# Mutating a nanobody against a bacterial Fe(2+)-trafficking protein

The target is a bacterial Fe(2+)-trafficking protein: MEKTPQSVPQLCPRCSTRPAGLSRPPFRGALGEEIQRRVCPPCWDEWKRAEVMVINELKLNFMEPTSQEILTAHMREFLGFDQPAAPGVR

The starting nanobody, numbered sequentially rather than by an antibody scheme: QVQLQESGGGLVQAGGSLRLSCAASGSTVSIDYTGWYRQAPGKQRELLASIDGDGTTNYADSVKDRFTISRDNAKNTVYLQINSLKPEDTAVYYCNSRPDSSYNLAASYWGQGTQVTVSS

Modelled complex:
């Protein structure tokens, strides 16, 4: 039936192949610590590139309170943090 | 409090280059996210390039092969080298920096901007 090895390291939820973990949080706070624990470095780099596109394509306005919520929601979806979720925009 | 000052803009012919500077002064500057934006008349600001606290750089596709962002920590200055300039690059260029212990766009600082004008 299942001859699984002893527990494997956590895998990054986006790529499902690399071990999770950044050397330090990318920013302070609970979200930064979550990213540090759950994301592999290559996938975090991919998000940083995608962030530029998200800001520009969605025309995020830094003075609008909802822009931060939108950016954070896209980041979480991109990284696979909330999988599996009910089908949404993506 | 952090103050940002852009410089290095000017009038340049198509195909030319400029190096824009964003000098930061005040109590803290060196590990922050810094982004360069531009705004042409009648358009929204566009994020062109960013450099984070660990030095990782990212670019909008429209400028990736022509623009380079860098930071000199000793001078508390972030640079944007803008090469192969085209008339459509004409805009006011702004730097924006987060002294950011959080992932919060609203906690950022803007400079006053520097004009880049590219003639054909």

All structures and binding effects here come from computational predictions of the complex, not from measurements.

## Asn96Leu + Leu105Thr

What happens when the nanobody's CDR3 loop gains one leucine and gives up another? Predicted affinity is lower. Both original residues rest against target Phe62, and Leu105 also reaches target Leu71. The mutant has no reliable pose, but a small, polar threonine may cover that hydrophobic patch poorly.

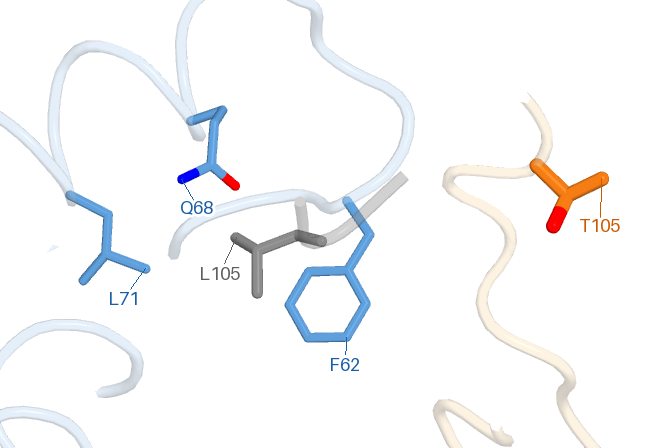
Leu105Thr near target Phe62, Gln68 and Leu71, with the old side chain gray, the new one orange and target residues blue. Dashes in these pictures mark polar contacts in a single prediction; the text counts only contacts that most of the models share.

## Ala106Phe

Does an aromatic ring suit this CDR3 position? It is expected to hurt. Ala106 only grazes target Phe62, and phenylalanine alone is enough to make the nanobody's placement uncertain, perhaps because the ring lacks room.

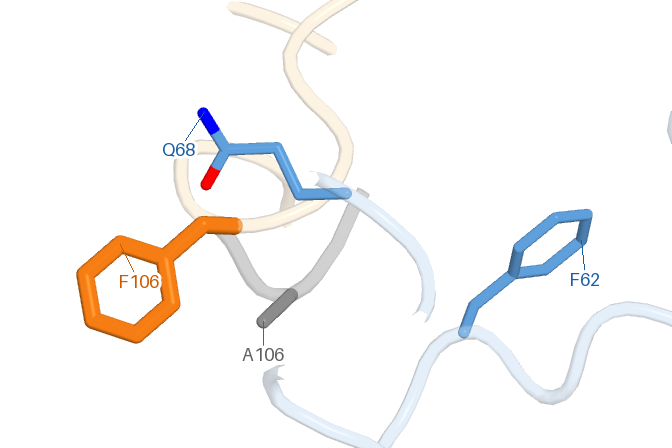
Ala106Phe beside target Phe62 and Gln68.

## Tyr33Leu + Ser102Thr + Asn104Gly + Leu105Glu

How does this mix of CDR1 and CDR3 mutations fare? Computed binding goes down, and no clear pose emerges. Of the replaced residues, only Leu105 makes substantial contact. Putting a charge there, against target Phe62 and Leu71, is a plausible cause, though this step does not isolate it.

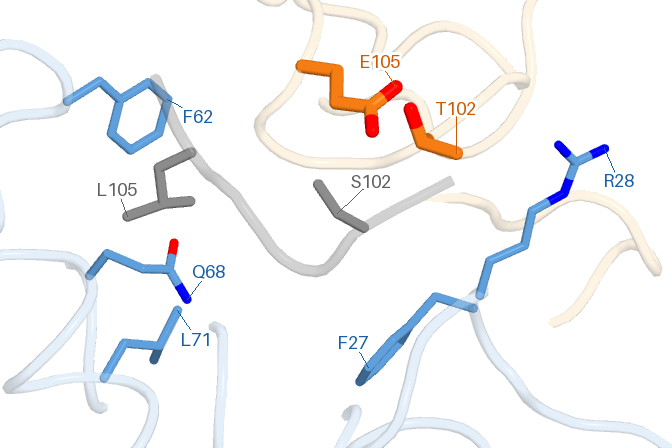
Leu105Glu and Ser102Thr with target Phe27, Arg28, Phe62, Gln68 and Leu71.

## Asp52Val + Tyr59Glu + Ser102Tyr + Tyr103Phe

What if CDR2 and CDR3 change together? Predicted affinity is lower. Originally, nanobody Asp52 forms a salt bridge with target Lys48. Nanobody Tyr103 nestles among target Phe27, Leu71 and Met75 and hydrogen-bonds to Trp47 and Glu51. Valine lacks the charge and phenylalanine the hydroxyl, so either could matter, but the new complex is too uncertain to tell.

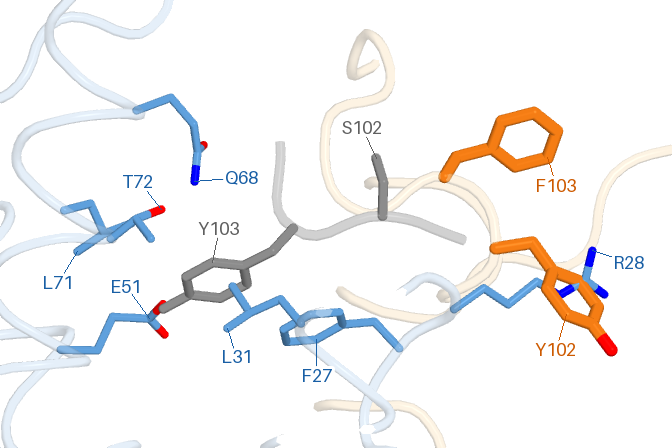
Tyr103Phe and Ser102Tyr amid target residues including Phe27, Glu51 and Leu71.

## Tyr59Trp + Ser102Ala + Leu105Met + Ala106Ser

What do these fairly conservative swaps do? Computed binding is about unchanged, so the starting nanobody remains the best design so far. In CDR2, Trp59 skims target Val52 just as tyrosine does. In CDR3, Met105 leans on target Gln68 instead of Phe62 and Leu71, while Ala102 and Ser106 make little or no contact. Gains elsewhere, at target Phe27 and Thr72, may offset the lost packing.

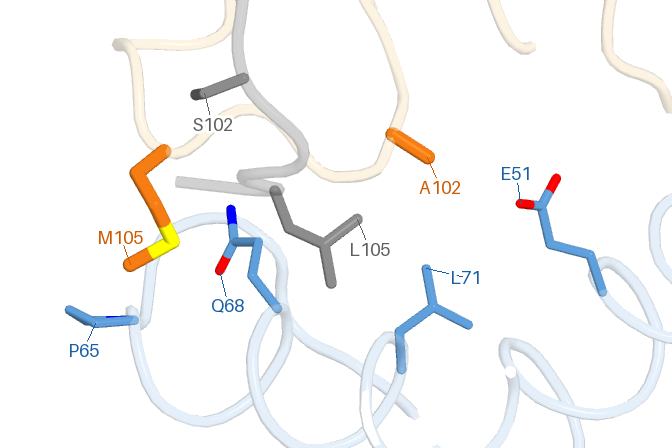
Leu105Met and Ser102Ala with target Glu51, Pro65, Gln68 and Leu71.

## Asn58Asp + Asn96Met + Ser101Trp + Asn104Ser

What comes of replacing these asparagines and adding a tryptophan? The combination is expected to hurt. In the starting design, Asn58 lies against target Lys48 and Arg49, Asn96 meets target Phe62, and Ser101 shares a backbone hydrogen bond with target Arg28. Without a dependable pose for the mutant, the contacts do not reveal the cause.

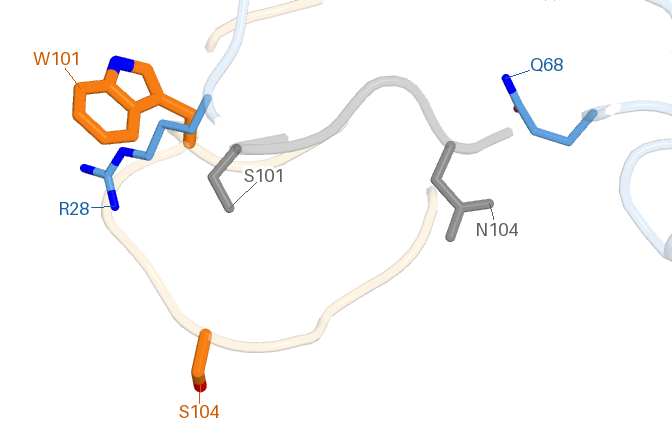
Ser101Trp and Asn104Ser with target Arg28 and Gln68.

## Thr56Lys + Asn58Trp

How does CDR2 take a positive charge and a bulky ring? Computed binding goes down, and the pose is unresolved. Nanobody Thr56 originally hydrogen-bonds to target Lys48, with Asn58 packed alongside. Target Lys48 and Arg49 could repel the new lysine, or the tryptophan could crowd them.

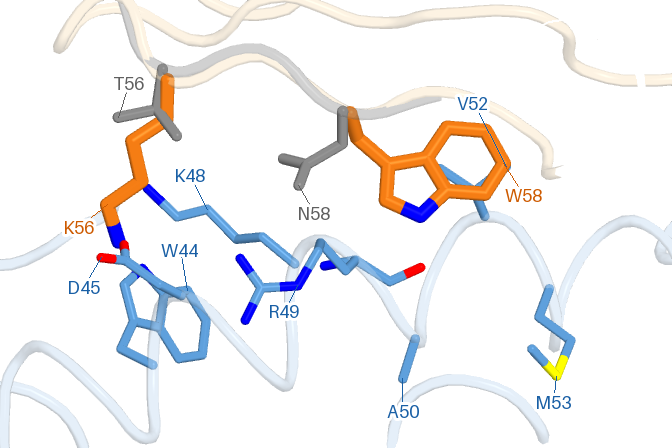
Asn58Trp and Thr56Lys facing target residues including Asp45, Lys48, Arg49 and Val52.

## Leu105Pro + Ser108Leu

What do proline and leucine do late in CDR3? Predicted affinity is lower, with no convincing placement on the target. Ser108 only brushes target Phe62, whereas Leu105 packs against it and makes a backbone hydrogen bond to target Gln68. Proline constrains the backbone and has no amide hydrogen, so it may disturb both interactions.

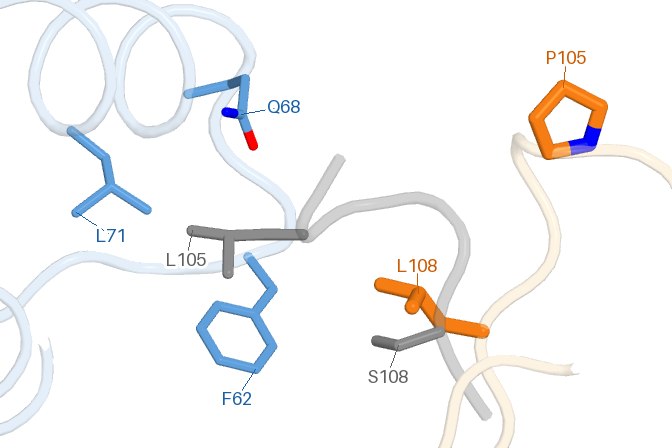
Leu105Pro and Ser108Leu near target Phe62, Gln68 and Leu71.

## Ser102Val + Asn104Asp

What about mutating either side of nanobody Tyr103? Computed binding goes up, making this the best design so far. Where Ser102 only grazes target Phe27 and Arg28, Val102 settles against target Phe62 and Leu71, although nanobody Tyr37 and Leu105 stop packing on that phenylalanine. Asp104, like asparagine, hardly meets target Gln68. Valine's hydrophobic contact is the more visible explanation, but the mutations arrive together, and both carry forward.

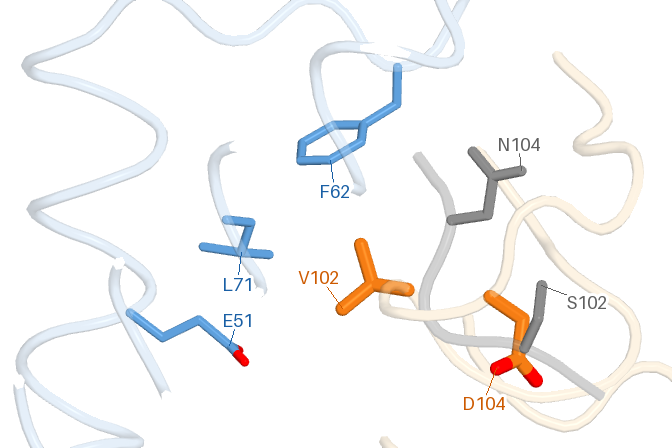
Ser102Val and Asn104Asp with target Glu51, Phe62 and Leu71.

## Val102Glu + Ser108Ala

How does the updated CDR3 respond to glutamate and alanine? The pair is expected to hurt, and the pose becomes doubtful. Glutamate puts a charge where Val102 covers target Phe62 and Leu71. Ser108 by now hydrogen-bonds to the backbone of target Phe62, and alanine has no hydroxyl to offer. Either loss could contribute.

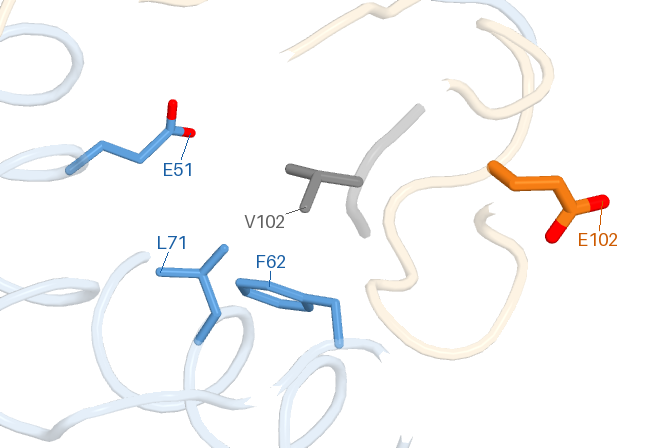
Val102Glu beside target Glu51, Phe62 and Leu71.

## Asp52Thr + Asn58Asp + Pro99Gly + Tyr103His

What if CDR2's aspartate moves while CDR3 gains glycine and histidine? Predicted affinity is far lower, and no trustworthy pose remains. This step removes the charge paired with target Lys48 and the tyrosine surrounded by target Phe27, Leu31, Leu71 and Met75. Glycine may also loosen the loop where Pro99 makes a backbone hydrogen bond to target Arg28. These effects cannot be separated.

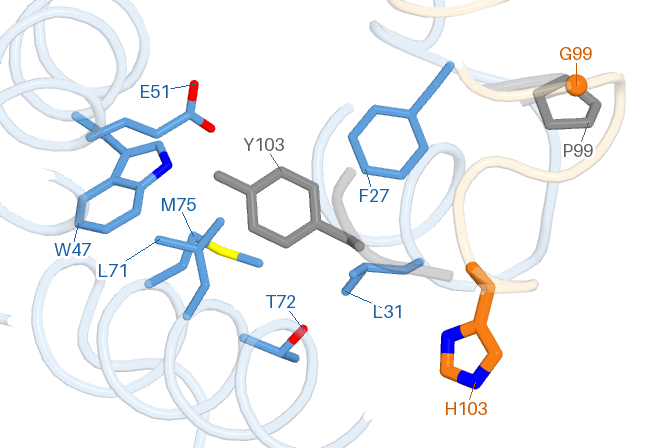
Tyr103His and Pro99Gly with target residues including Phe27, Trp47, Glu51 and Met75.

## Thr56Tyr + Asn58Val + Ser101Trp + Leu105Phe

How do aromatic rings and a valine fare across CDR2 and CDR3? Predicted affinity is higher, and the whole set joins the best design so far.

In CDR2, Thr56 has no stable contact going into this step, whereas Tyr56 lies against target Asp45 and Lys48 and hydrogen-bonds to Arg49. Val58 turns light contact with target Lys48, Arg49 and Val52 into packing, plausibly using the hydrocarbon stems of the basic side chains.

In CDR3, Trp101 trades serine's contact with target Phe27 for packing and a backbone hydrogen bond at Arg28. Phe105 spans target Glu51, Ile55, Phe62 and Leu71, a largely hydrophobic surface, while the outgoing leucine rests only on target Gln68.

The pose also shifts: nanobody Asp54 gains a salt bridge to target Arg24, and Val102 leaves the patch that Phe105 now covers. No single mutation can claim the gain.

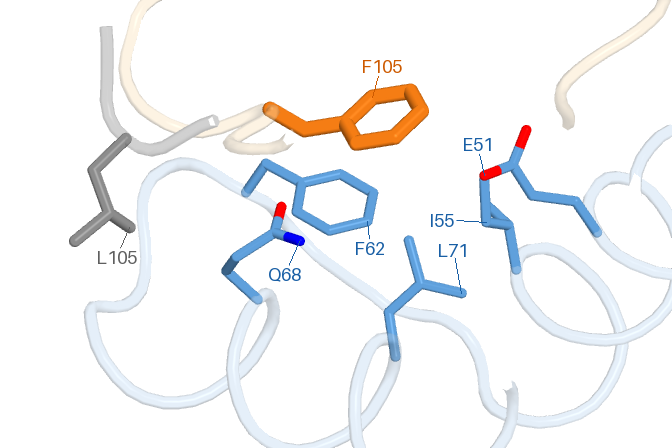
Leu105Phe among target Glu51, Ile55, Phe62, Gln68 and Leu71.

## Ile31Asp

Does a negative charge in CDR1 matter? It is expected to help, and Asp31 becomes part of the best design so far. Neither isoleucine nor aspartate touches the target consistently, so the contacts do not explain the gain.

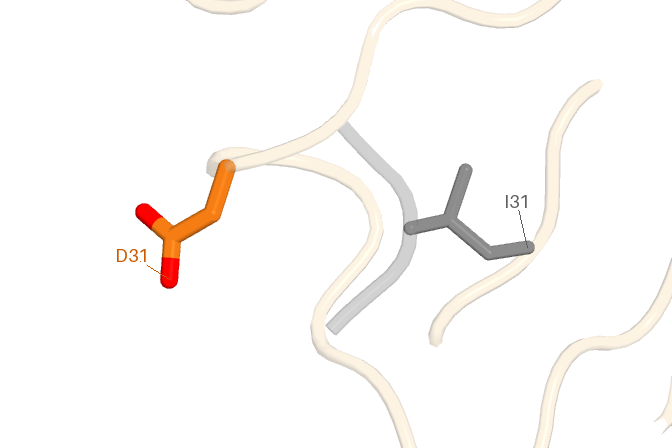
Ile31Asp, with no target residue close enough to draw.

## Asp54Glu + Val58Ile + Tyr103His + Asp104Asn

What follows when these residues give way to chemical relatives? Computed binding goes down sharply. Glu54 keeps the salt bridge to target Arg24, Ile58 still meets target Lys48 and Val52, and Asn104 stays peripheral. His103, however, merely brushes target Gln68 and Thr72, losing tyrosine's packing on target Phe27 and Met75 and its hydrogen bond to Glu51. Nanobody Phe105 also lets go of target Glu51 and Ile55. The smaller, more polar histidine is the likeliest cause, though it is not tested alone.

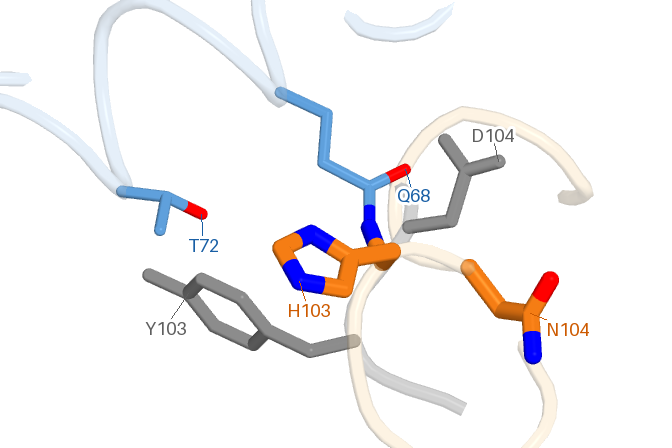
Tyr103His and Asp104Asn near target Gln68 and Thr72.

## Thr28Pro

What does proline do in CDR1? Predicted affinity stays about level, and the mutation is not kept. Neither residue has a lasting target contact, and the loss of packing between framework Leu47 and target Ile55 appears to cost little.

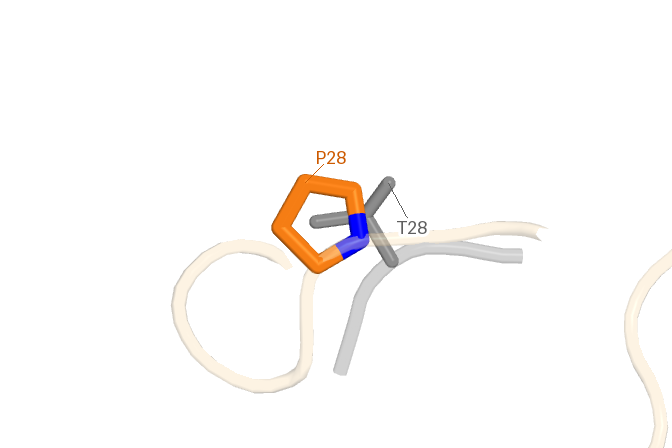
Thr28Pro, with no target residue near enough to show.

## Tyr56Ile + Tyr59Asn + Val102Ile + Phe105Asp

What happens when rings in CDR2 and CDR3 are replaced and Val102 grows? This step is expected to hurt badly. Ile56 retains only target Lys48, while Asn59, Ile102 and Asp105 make no steady contact. The pose shifts, breaking the hydrogen bonds from nanobody Trp101 to target Arg28 and from nanobody Tyr103 to target Glu51. A new salt bridge between nanobody Arg98 and that glutamate does not compensate. Swapping Phe105's broad hydrophobic contact for a charge probably contributes.

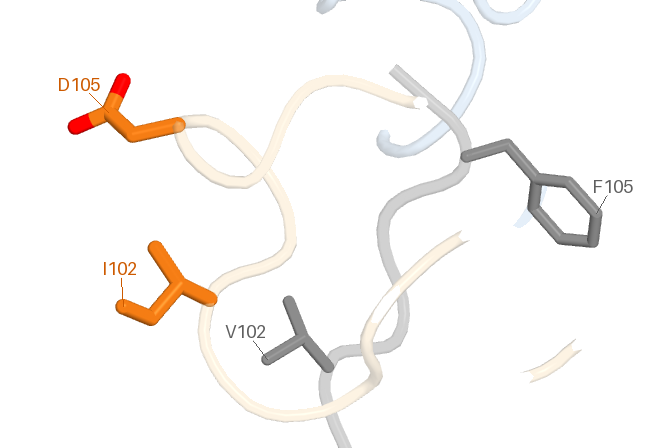
Phe105Asp and Val102Ile, with no target residue within drawing range.

## Ile31Asp + Thr56Tyr + Asn58Val + Ser101Trp + Ser102Val + Asn104Asp + Leu105Phe

The best design overall carries these mutations, and its predicted affinity is far higher than the starting nanobody's: QVQLQESGGGLVQAGGSLRLSCAASGSTVSDDYTGWYRQAPGKQRELLASIDGDGYTVYADSVKDRFTISRDNAKNTVYLQINSLKPEDTAVYYCNSRPDWVYDFAASYWGQGTQVTVSS

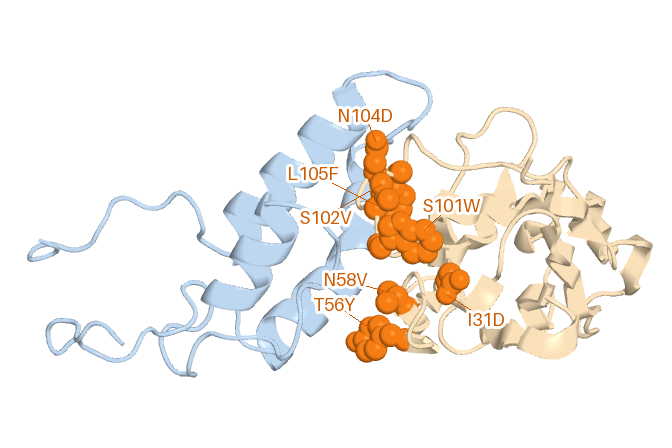
The final complex, with the target pale blue, the nanobody pale orange and side chains that differ from the start as orange spheres.

## What this target wants from a binder

The predictions favor an aromatic CDR3. Tyr103 combines packing against target Phe27 and Met75 with a hydrogen bond to target Glu51, and every step that replaces it lowers computed binding. Phe105 covers the target's Ile55, Phe62 and Leu71 patch, and Trp101 lies along target Arg28, though it also appears in a losing combination.

In CDR2, they favor acidic residues at 52 and 54, opposite target Lys48 and Arg24, with tyrosine at 56 and a compact hydrophobic residue at 58 against the target helix. Framework Gln44 and Leu47 complete the interface, and Asp31 is favored for reasons the contacts leave open.

Most warnings are inferred from combined mutations, but the predictions argue against acidic residues at nanobody positions 102 and 105, threonine or proline at 105, lysine at 56 with tryptophan at 58, and losing Asp52. Phenylalanine at 106 is expected to hurt even on its own.